# Varying an antibody Fv against the endonuclease HigB

The target, the mRNA-degrading toxin HigB of the Pseudomonas HigAB module: MHLLGRDKLGPLKGRDKGLDKWIVSWVSEVIHASWNDSADLLAQFPKAQQIASGIFRFCVVTGNYMIEVRVAFPQRVALITTLITIEESNGH

The starting antibody Fv: VH: EVQLVESGGGLVQPGGSLRLSCAASGFTVRDYAMHWVRQAPGKGLEWVASIDIEIGYIYYADSVKGRFTISADTSKNTAYLQMNSLRAEDTAVYYCARAHPTRPNRLAYWGQGTLVTVSS VL: DIQMTQSPSSLSASVGDRVTITCRASQSINNNLAWYQQKPGKAPKLLIYSASSLQSGVPSRFSGSRSGTDFTLTISSLQPEDFATYYCQQEWSEPVTFGQGTKVEIK

Predicted complex (target, then binder):
């Protein structure tokens, strides 16, 4: 897939070596993937959550984040739209 | 403030053409899916087309496919609907709508519409 | 294509009444459903998204709920300004589809 919006991952980079390795691996898997439909994506990422047609959330290895991605299967595009932080409060 | 202003509606003969414009302010059209939705007199809402420039995604309703072309000009912050081979059943108020940032089919903001009348 | 079947087509009610409008999707859309209000000569206005989330600035007398593919818009105490036509719309996929609409008339 052609992966766009990688700048949205900036807040995760450099926090933890395990997280950095996970991000590199996840990016590589998406770039080398050739998904024709949601079934191909969910077969490769069975823990991914489908929010709507072409909208998926991936759990980050540390468990406090999800990466939301909009996938256009015909165009072979995966766009990172949102980094979701799972916290008890939004901090103010 | 988010605003959408449609223009270019009018009276046209069957087989004619019109170009609708949707001038956007308060946001950048590149960052959102843009939609056209029409409503024939006394009828319900009918989705016409959508465009997402960032991912290169364009979609049309079957009723307009091959006759209508949706586009956007980021330098003018404007979406367009080119309507060719117009028919009487295309008579409607045409609304421009902006989607939510991460939900391309949630129509959060609407213009006030422009009337297209296709009549002999 | 996802068909949205909305009912009733119209209703009349008095100020203060509880009003319920229903919408059924032809397939699973999870919570991907929006409700719109349209007054004569005006554009539609988003009231509810994700089946039950209230849009900013919408009065709390409006609420939405889901049971499977069945969705409900409720107005708990109808006000004179609620005279309008209401549409459901599925947010799941293109082609975007709307219910047929429900005209609410105040007695």
């Amino acid at each position: 897939m052609h992966l766009l919006g990688r700048d949205k991952l900036g807040p995760l980079k450099g926090r933890d070596k395990g997280l950095d390795k996970w991000i590199v691996s996840w990016v590589s898997e998406v770039i080398h993937a050739s998904w024709n439909d949601s079934a191909d994506l969910l077969a490769q990422f069975p823990k991914a959550q489908q929010i709507a047609s072409g909208i998926f959330r991936f759990c980050v290895v540390t468990g406090n984040y999800m990466i939301e991605v909009r996938v256009a299967f015909p165009q072979r595009v995966a766009l990172i739209t949102t980094l979701i932080t799972i916290e008890e409060s939004n901090g103010h | 403030e988010v605003q959408l202003v449609e223009s270019g509606g009018g009276l046209v003969q069957p087989g004619g053409s019109l170009r609708l414009s949707c001038a956007a302010s308060g946001f950048t059209v590149r960052d959102y899916a843009m939609h056209w939705v029409r409503q024939a007199p006394g009828k319900g809402l009918e989705w016409v087309a959508s465009i997402d420039i960032e991912i290169g995604y364009i979609y049309y309703a079957d009723s307009v496919k091959g006759r209508f072309t949706i586009s956007a000009d980021t330098s003018k912050n404007t979406a367009y609907l080119q309507m060719n081979s117009l028919r009487a059943e295309d008579t409607a108020v045409y609304y421009c709508a902006r989607a939510h940032p991460t939900r391309p089919n949630r129509l959060a903001y609407w213009g006030q519409g422009t009337l297209v009348t296709v009549s002999s | 294509d996802i068909q949205m079947t909305q009912s009733p087509s119209s209703l009349s009610a008095s100020v203060g009444d509880r009003v319920t409008i229903t919408c059924r999707a032809s397939q699973s859309i999870n919570n991907n459903l929006a409700w719109y209000q349209q007054k004569p000569g005006k554009a539609p206005k988003l009231l509810i998204y994700s089946a039950s989330s209230l849009q900013s600035g919408v009065p709390s007398r409006f609420s939405g709920s889901r049971s499977g593919t069945d969705f409900t818009l409720t107005i708990s105490s109808l006000q004179p300004e609620d005279f309008a036509t209401y549409y459901c719309q599925q947010e799941w996929s293109e082609p975007v589809t709307f219910g047929q609409g429900t005209k609410v008339e105040i007695k």

The site lay mainly on the target's strands, combining charged R57, E68 and R70, hydrophobic V77 and L79, and the stretch from Q50 to S53. All structures and binding outcomes here were computed, not measured. Numbering is sequential along each chain, and each mutant was built on the incumbent, the best design so far.

## 1. Mutant at heavy 104, light 91 and 92

Heavy P104L (CDR-H3) with light E91Q and W92F (CDR-L3) yielded a much looser predicted binder. It could not be placed reliably on HigB. Heavy P104 had rested against target R70, and light W92 against target Q50, A52 and S53, while light E91 had no stable partner. Losing proline's rigidity or tryptophan's broad ring may have mattered.

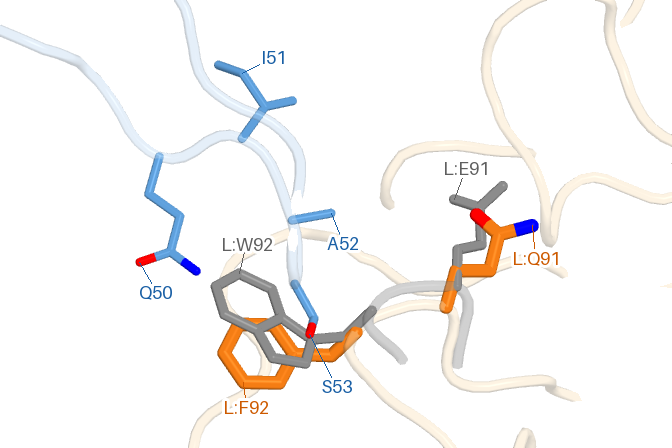
Light W92F and E91Q overlaid on the earlier pose near target Q50 to S53, with old side chains gray, new ones orange and target residues blue. In every panel, a dashed line is a polar contact in that particular model; the text counts only contacts that most of the models share.

## 2. Mutant at heavy 52 and 102, light 91 and 93

With heavy D52I (CDR-H2) and T102P (CDR-H3), plus light E91D and S93G (CDR-L3), predicted binding went sharply downward. The antibody sat differently: heavy I52 met target V77, heavy P102 met target R76, and the new light residues grazed target H2 and R6. Isoleucine could not keep heavy D52's salt bridge to target R70, a possible anchor.

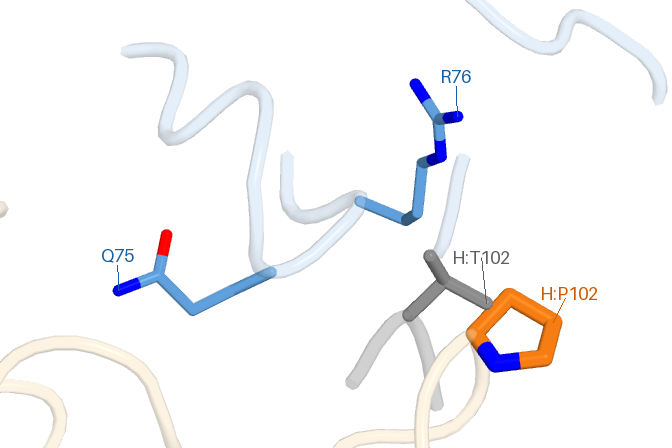
Heavy T102P near target Q75 and R76, with the old binder overlaid on the new pose.

## 3. Mutant at heavy 55, 102 and 103

Owing to heavy I55V (CDR-H2), T102Y and R103E (CDR-H3), the modelled complex weakened greatly. No dependable pose emerged. Heavy R103 had formed a salt bridge with target E68, which glutamate would be expected to repel. Valine also shortened heavy I55, which had lain against target R70, V77 and L79.

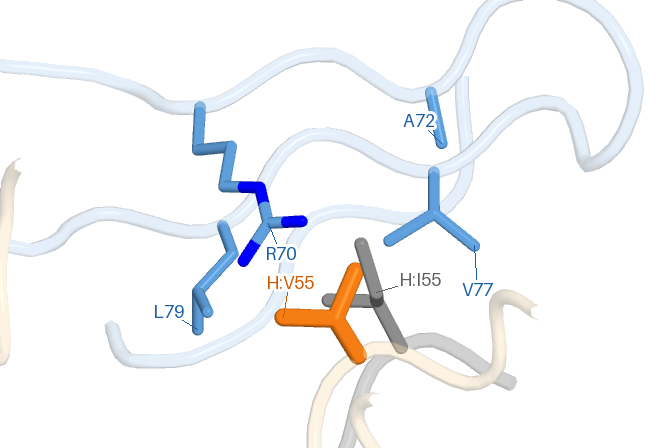
Heavy I55V overlaid on the earlier pose near target R70, A72, V77 and L79.

## 4. Mutant at heavy 54, 55, 102 and 104

The mutant carrying heavy E54W and I55L (CDR-H2) with T102M and P104E (CDR-H3) was severely impaired in predicted binding. Its placement was uncertain. Heavy E54 and I55 had both leaned on target L79, so reshaping them together may have spoiled that fit, though the proline beside target R70 was also gone.

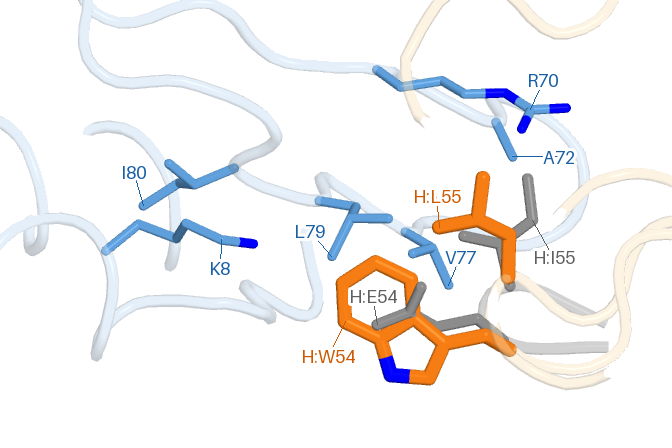
Heavy E54W and I55L overlaid on the earlier pose near target R70, V77 and L79.

## 5. Mutant at heavy 52, 102 and 103

Heavy D52Y (CDR-H2), T102R and R103L (CDR-H3) gave a far looser binder in the prediction. The model found no convincing arrangement. Tyrosine and leucine removed the charges that had paired with target R70 and E68, and an arginine at the neighboring position evidently did not compensate.

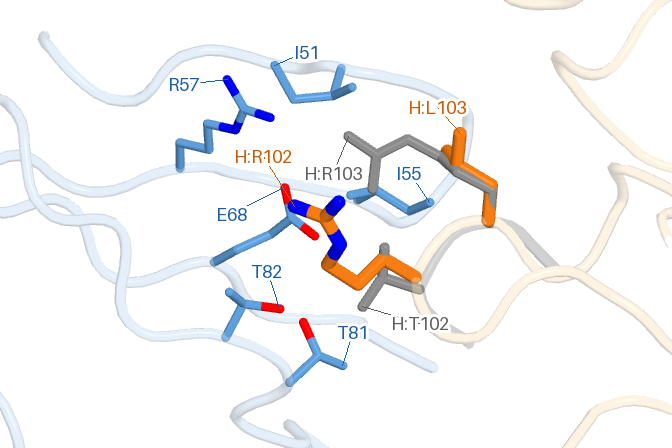
Heavy R103L and T102R overlaid on the earlier pose near target R57, E68, T81 and T82.

## 6. Mutant at heavy 52, 54 and 102

Heavy D52E and E54L (CDR-H2) with T102S (CDR-H3) moved predicted binding upward, making this the incumbent. Heavy E52 kept the salt bridge to target R70, and heavy L54 offered target L79 a hydrocarbon in place of an acid, plausibly a better match. Heavy S102, like the threonine, only skimmed the surface.

Elsewhere, heavy I55 reached target A72, the heavy G56 backbone hydrogen-bonded to target Q75, and light E94 formed a salt bridge with target R70.

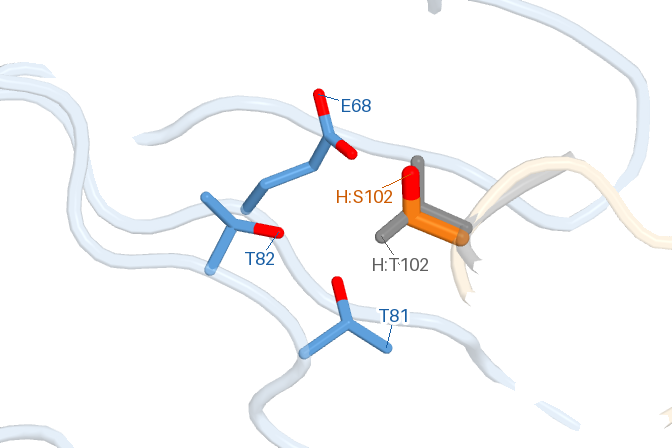
Heavy T102S beside target E68, T81 and T82.

## 7. Mutant at heavy 52 and 57, light 32

With heavy E52Q and Y57Q (CDR-H2) and light N32A (CDR-L1), the complex was predicted to weaken. Neutral heavy Q52 gave up the salt bridge to target R70, and light A32 lost asparagine's hydrogen bond to the target I51 backbone. Heavy Q57 traded tyrosine's contact with target Q75 for one with A72 and a hydrogen bond to R70, apparently too little in return.

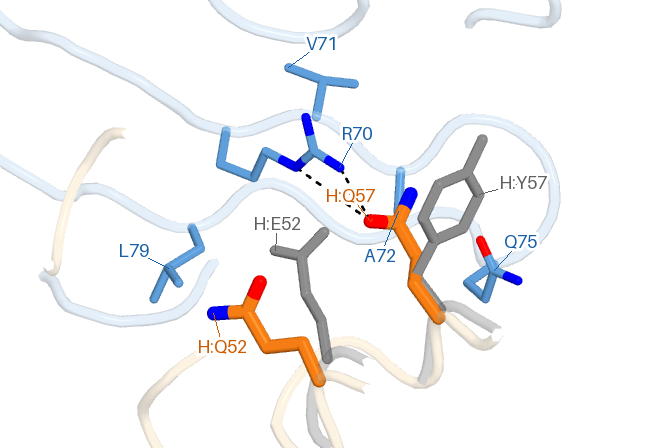
Heavy Y57Q and E52Q near target R70, A72, Q75 and L79.

## 8. Mutant at heavy 55 and 104, light 93

Binding-wise, the combination of heavy I55W (CDR-H2), heavy P104F (CDR-H3) and light S93Y (CDR-L3) was computed to be badly impaired. It had no trustworthy pose. Heavy I55 had nestled among target R70, A72, V77 and L79, and heavy P104 against target I55 and R70. Large aromatic rings may have overcrowded those spaces.

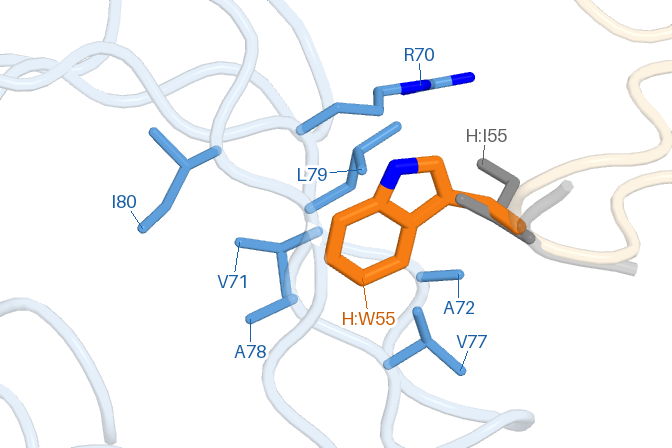
Heavy I55W overlaid on the earlier pose near target R70, A72, V77 and L79.

## 9. Mutant at heavy 29 and 57, light 91 and 96

Heavy V29I (CDR-H1) and Y57T (CDR-H2), with light E91Q and V96P (CDR-L3), yielded a tighter predicted binder and a new incumbent. The smaller heavy T57 only brushed target A72 and Q75, light Q91 stayed at the fringe of target A52, and the other changed residues had no lasting target contact.

Heavy L54 gained target L4 and heavy S102 gained target T81, but heavy I55 and light E94 let go of target R70, and heavy P104 of target I55. This exchange did not clearly explain the improvement.

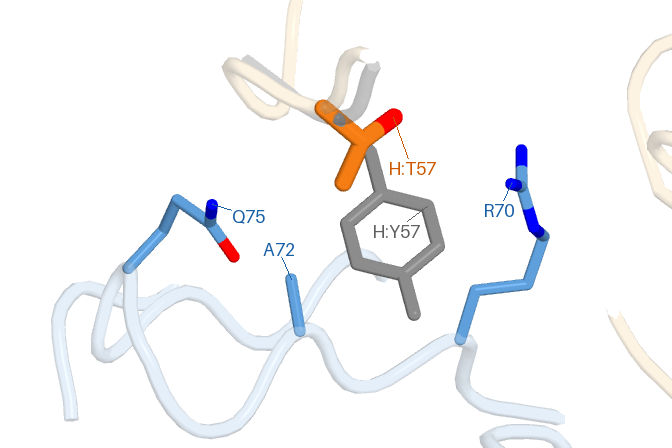
Heavy Y57T near target R70, A72 and Q75.

## 10. Mutant at heavy 54 and 103, light 32

For heavy L54A (CDR-H2), heavy R103K (CDR-H3) and light N32D (CDR-L1), the direction of predicted binding was steeply downward. No pose was well supported. Alanine removed most of the side chain covering target L4 and L79. Lysine kept the charge facing target E68 but lacked arginine's forked tip, and aspartate lacked the amide that could donate a hydrogen bond to target I51.

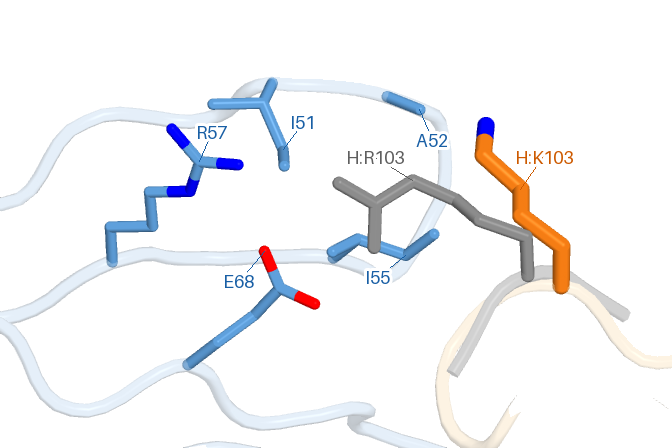
Heavy R103K near target I55, R57 and E68.

## 11. Mutant at heavy 54 and 103, light 30

Following heavy L54W (CDR-H2), heavy R103L (CDR-H3) and light N30Q (CDR-L1), the modelled complex weakened markedly. The pose shifted as heavy W54 spread across target R70, A72, V77 and L79, seemingly displacing heavy I55. Heavy L103 could not pair with target E68, and heavy G56 lost its bond to target Q75. A new salt bridge from heavy D31 to target K8 did not rescue it.

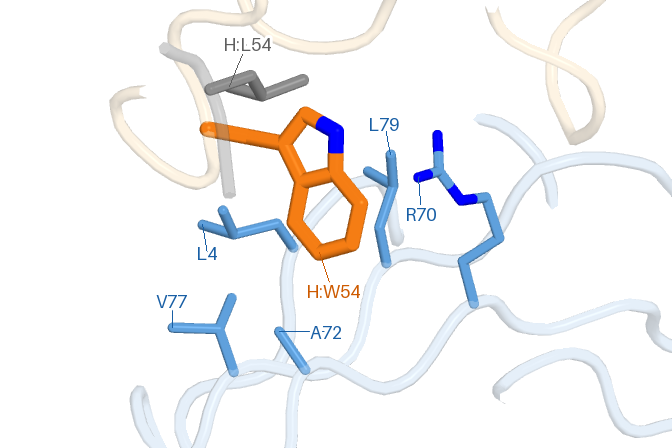
Heavy L54W near target L4, R70, A72, V77 and L79.

## 12. Mutant at heavy 104, light 30 and 91

The mutant with heavy P104W (CDR-H3), light N30R (CDR-L1) and light Q91F (CDR-L3) was strongly impaired in predicted binding. Light R30 gained a hydrogen bond to the target Q50 backbone, but the antibody shifted and heavy G56 parted from target Q75. Heavy W104 only grazed target R70, suggesting that compact proline had fitted better.

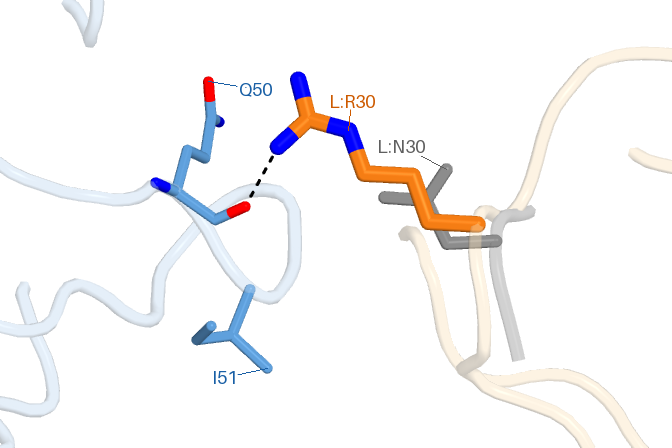
Light N30R beside target Q50 and I51.

## 13. Mutant at heavy 57 and 101, light 92

Heavy T57Y (CDR-H2), heavy P101A (CDR-H3) and light W92Y (CDR-L3) produced a looser predicted binder. The restored heavy Y57 lay against target R70, and the contacts surrendered in mutant 9 returned. However, light Y92 kept only target A52 and S53, losing tryptophan's reach to Q50 and I51. Heavy A101 lost proline's slight contact with target R70 and T81, and may have loosened the loop.

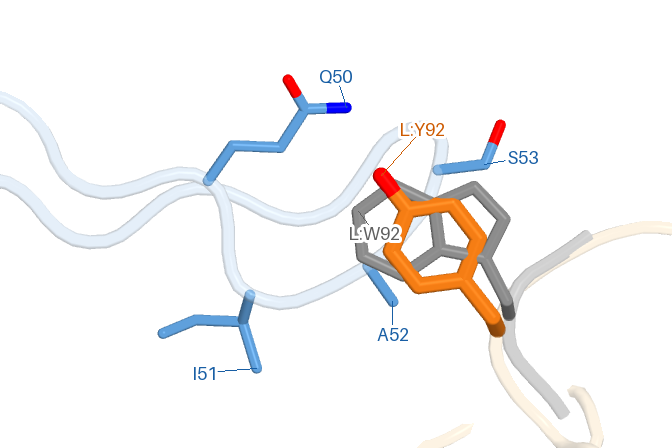
Light W92Y beside target Q50, I51, A52 and S53.

## 14. Mutant at heavy 52 and 55, light 32

Heavy E52W and I55N (CDR-H2) with light N32V (CDR-L1) sent predicted binding far downward. The complex could not be modelled reliably. The changes removed the acid facing target R70, put a polar group where isoleucine had covered target V77 and L79, and eliminated the side-chain hydrogen bond to target I51.

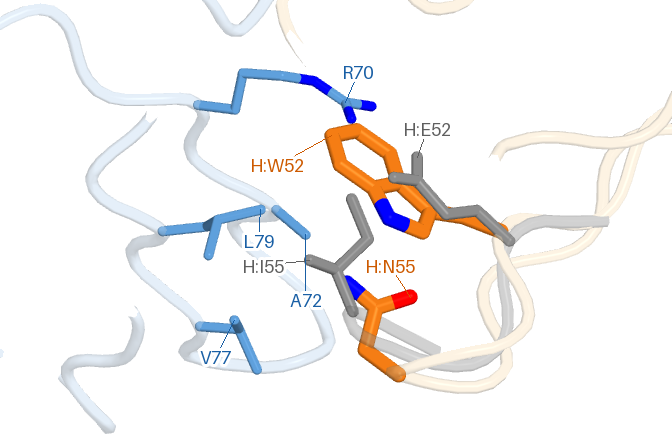
Heavy I55N and E52W overlaid on the earlier pose near target R70, A72, V77 and L79.

## 15. Mutant at heavy 100 and 108, light 53

Owing to heavy H100E and A108I (CDR-H3) with light S53T (CDR-L2), the predicted complex strengthened, and this mutant became the incumbent. None of these positions held a steady target contact before or after, and heavy S102 eased away from target T81. The contacts left the gain unexplained, although better loop support was one possibility.

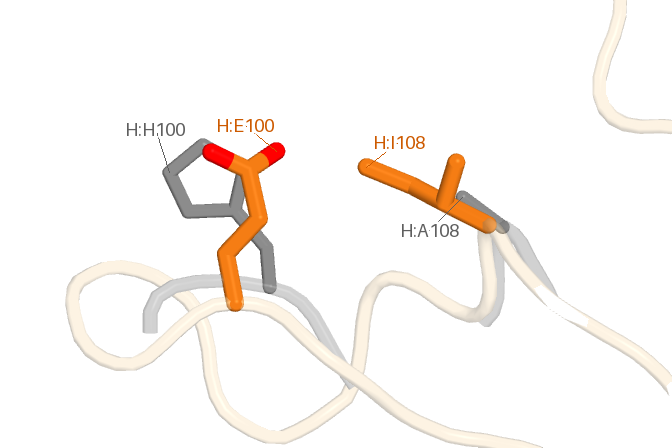
Heavy H100E and A108I, with no target residue close enough to be drawn.

## The final design

Mutant 15 was the overall best, predicted to bind far better than the start, with a confidently modelled interface. It carried heavy V29I, D52E, E54L, Y57T, H100E, T102S and A108I, and light S53T, E91Q and V96P.

Final sequence: VH: EVQLVESGGGLVQPGGSLRLSCAASGFTIRDYAMHWVRQAPGKGLEWVASIEILIGTIYYADSVKGRFTISADTSKNTAYLQMNSLRAEDTAVYYCARAEPSRPNRLIYWGQGTLVTVSS VL: DIQMTQSPSSLSASVGDRVTITCRASQSINNNLAWYQQKPGKAPKLLIYSASTLQSGVPSRFSGSRSGTDFTLTISSLQPEDFATYYCQQQWSEPPTFGQGTKVEIK

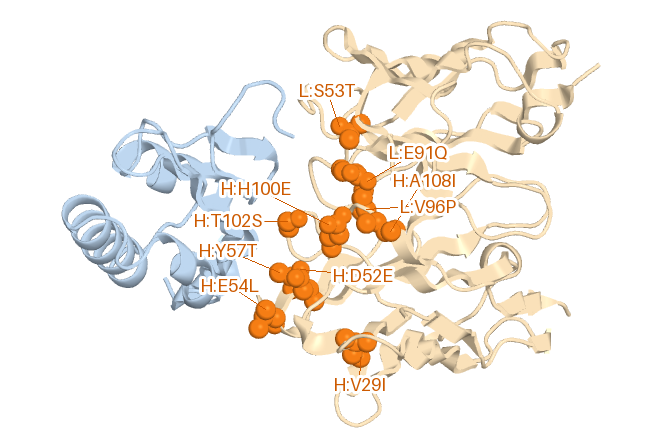
The whole final complex, with the target pale blue, the binder pale orange and side chains that differ from the start as orange spheres.

## What the predictions favor against HigB

Changes always came in groups, so each position's preference is an inference. The predictions favor complementary charges: an acid at heavy 52 for target R70, and arginine at heavy 103 for target E68, despite nearby target R57. They favor medium-sized aliphatic side chains over target L4, V77 and L79, supplied by heavy L54 and I55.

Around this core, they favor heavy P104 against target R70, and backbone hydrogen bonds from heavy G56 to target Q75 and heavy P101 to target R70. Light N32 provides an amide for the target I51 backbone, while light W92 covers target Q50 to S53 and bonds backbone to backbone with S53.

The changes to avoid are those that neutralize either salt bridge, put bulky aromatics at heavy 52, 54, 55 or 104, or shrink light W92. Every mutant that replaced heavy I55, R103 or P104, or light N32 or W92, fared worse, whereas the predicted gains kept these residues and adjusted their surroundings.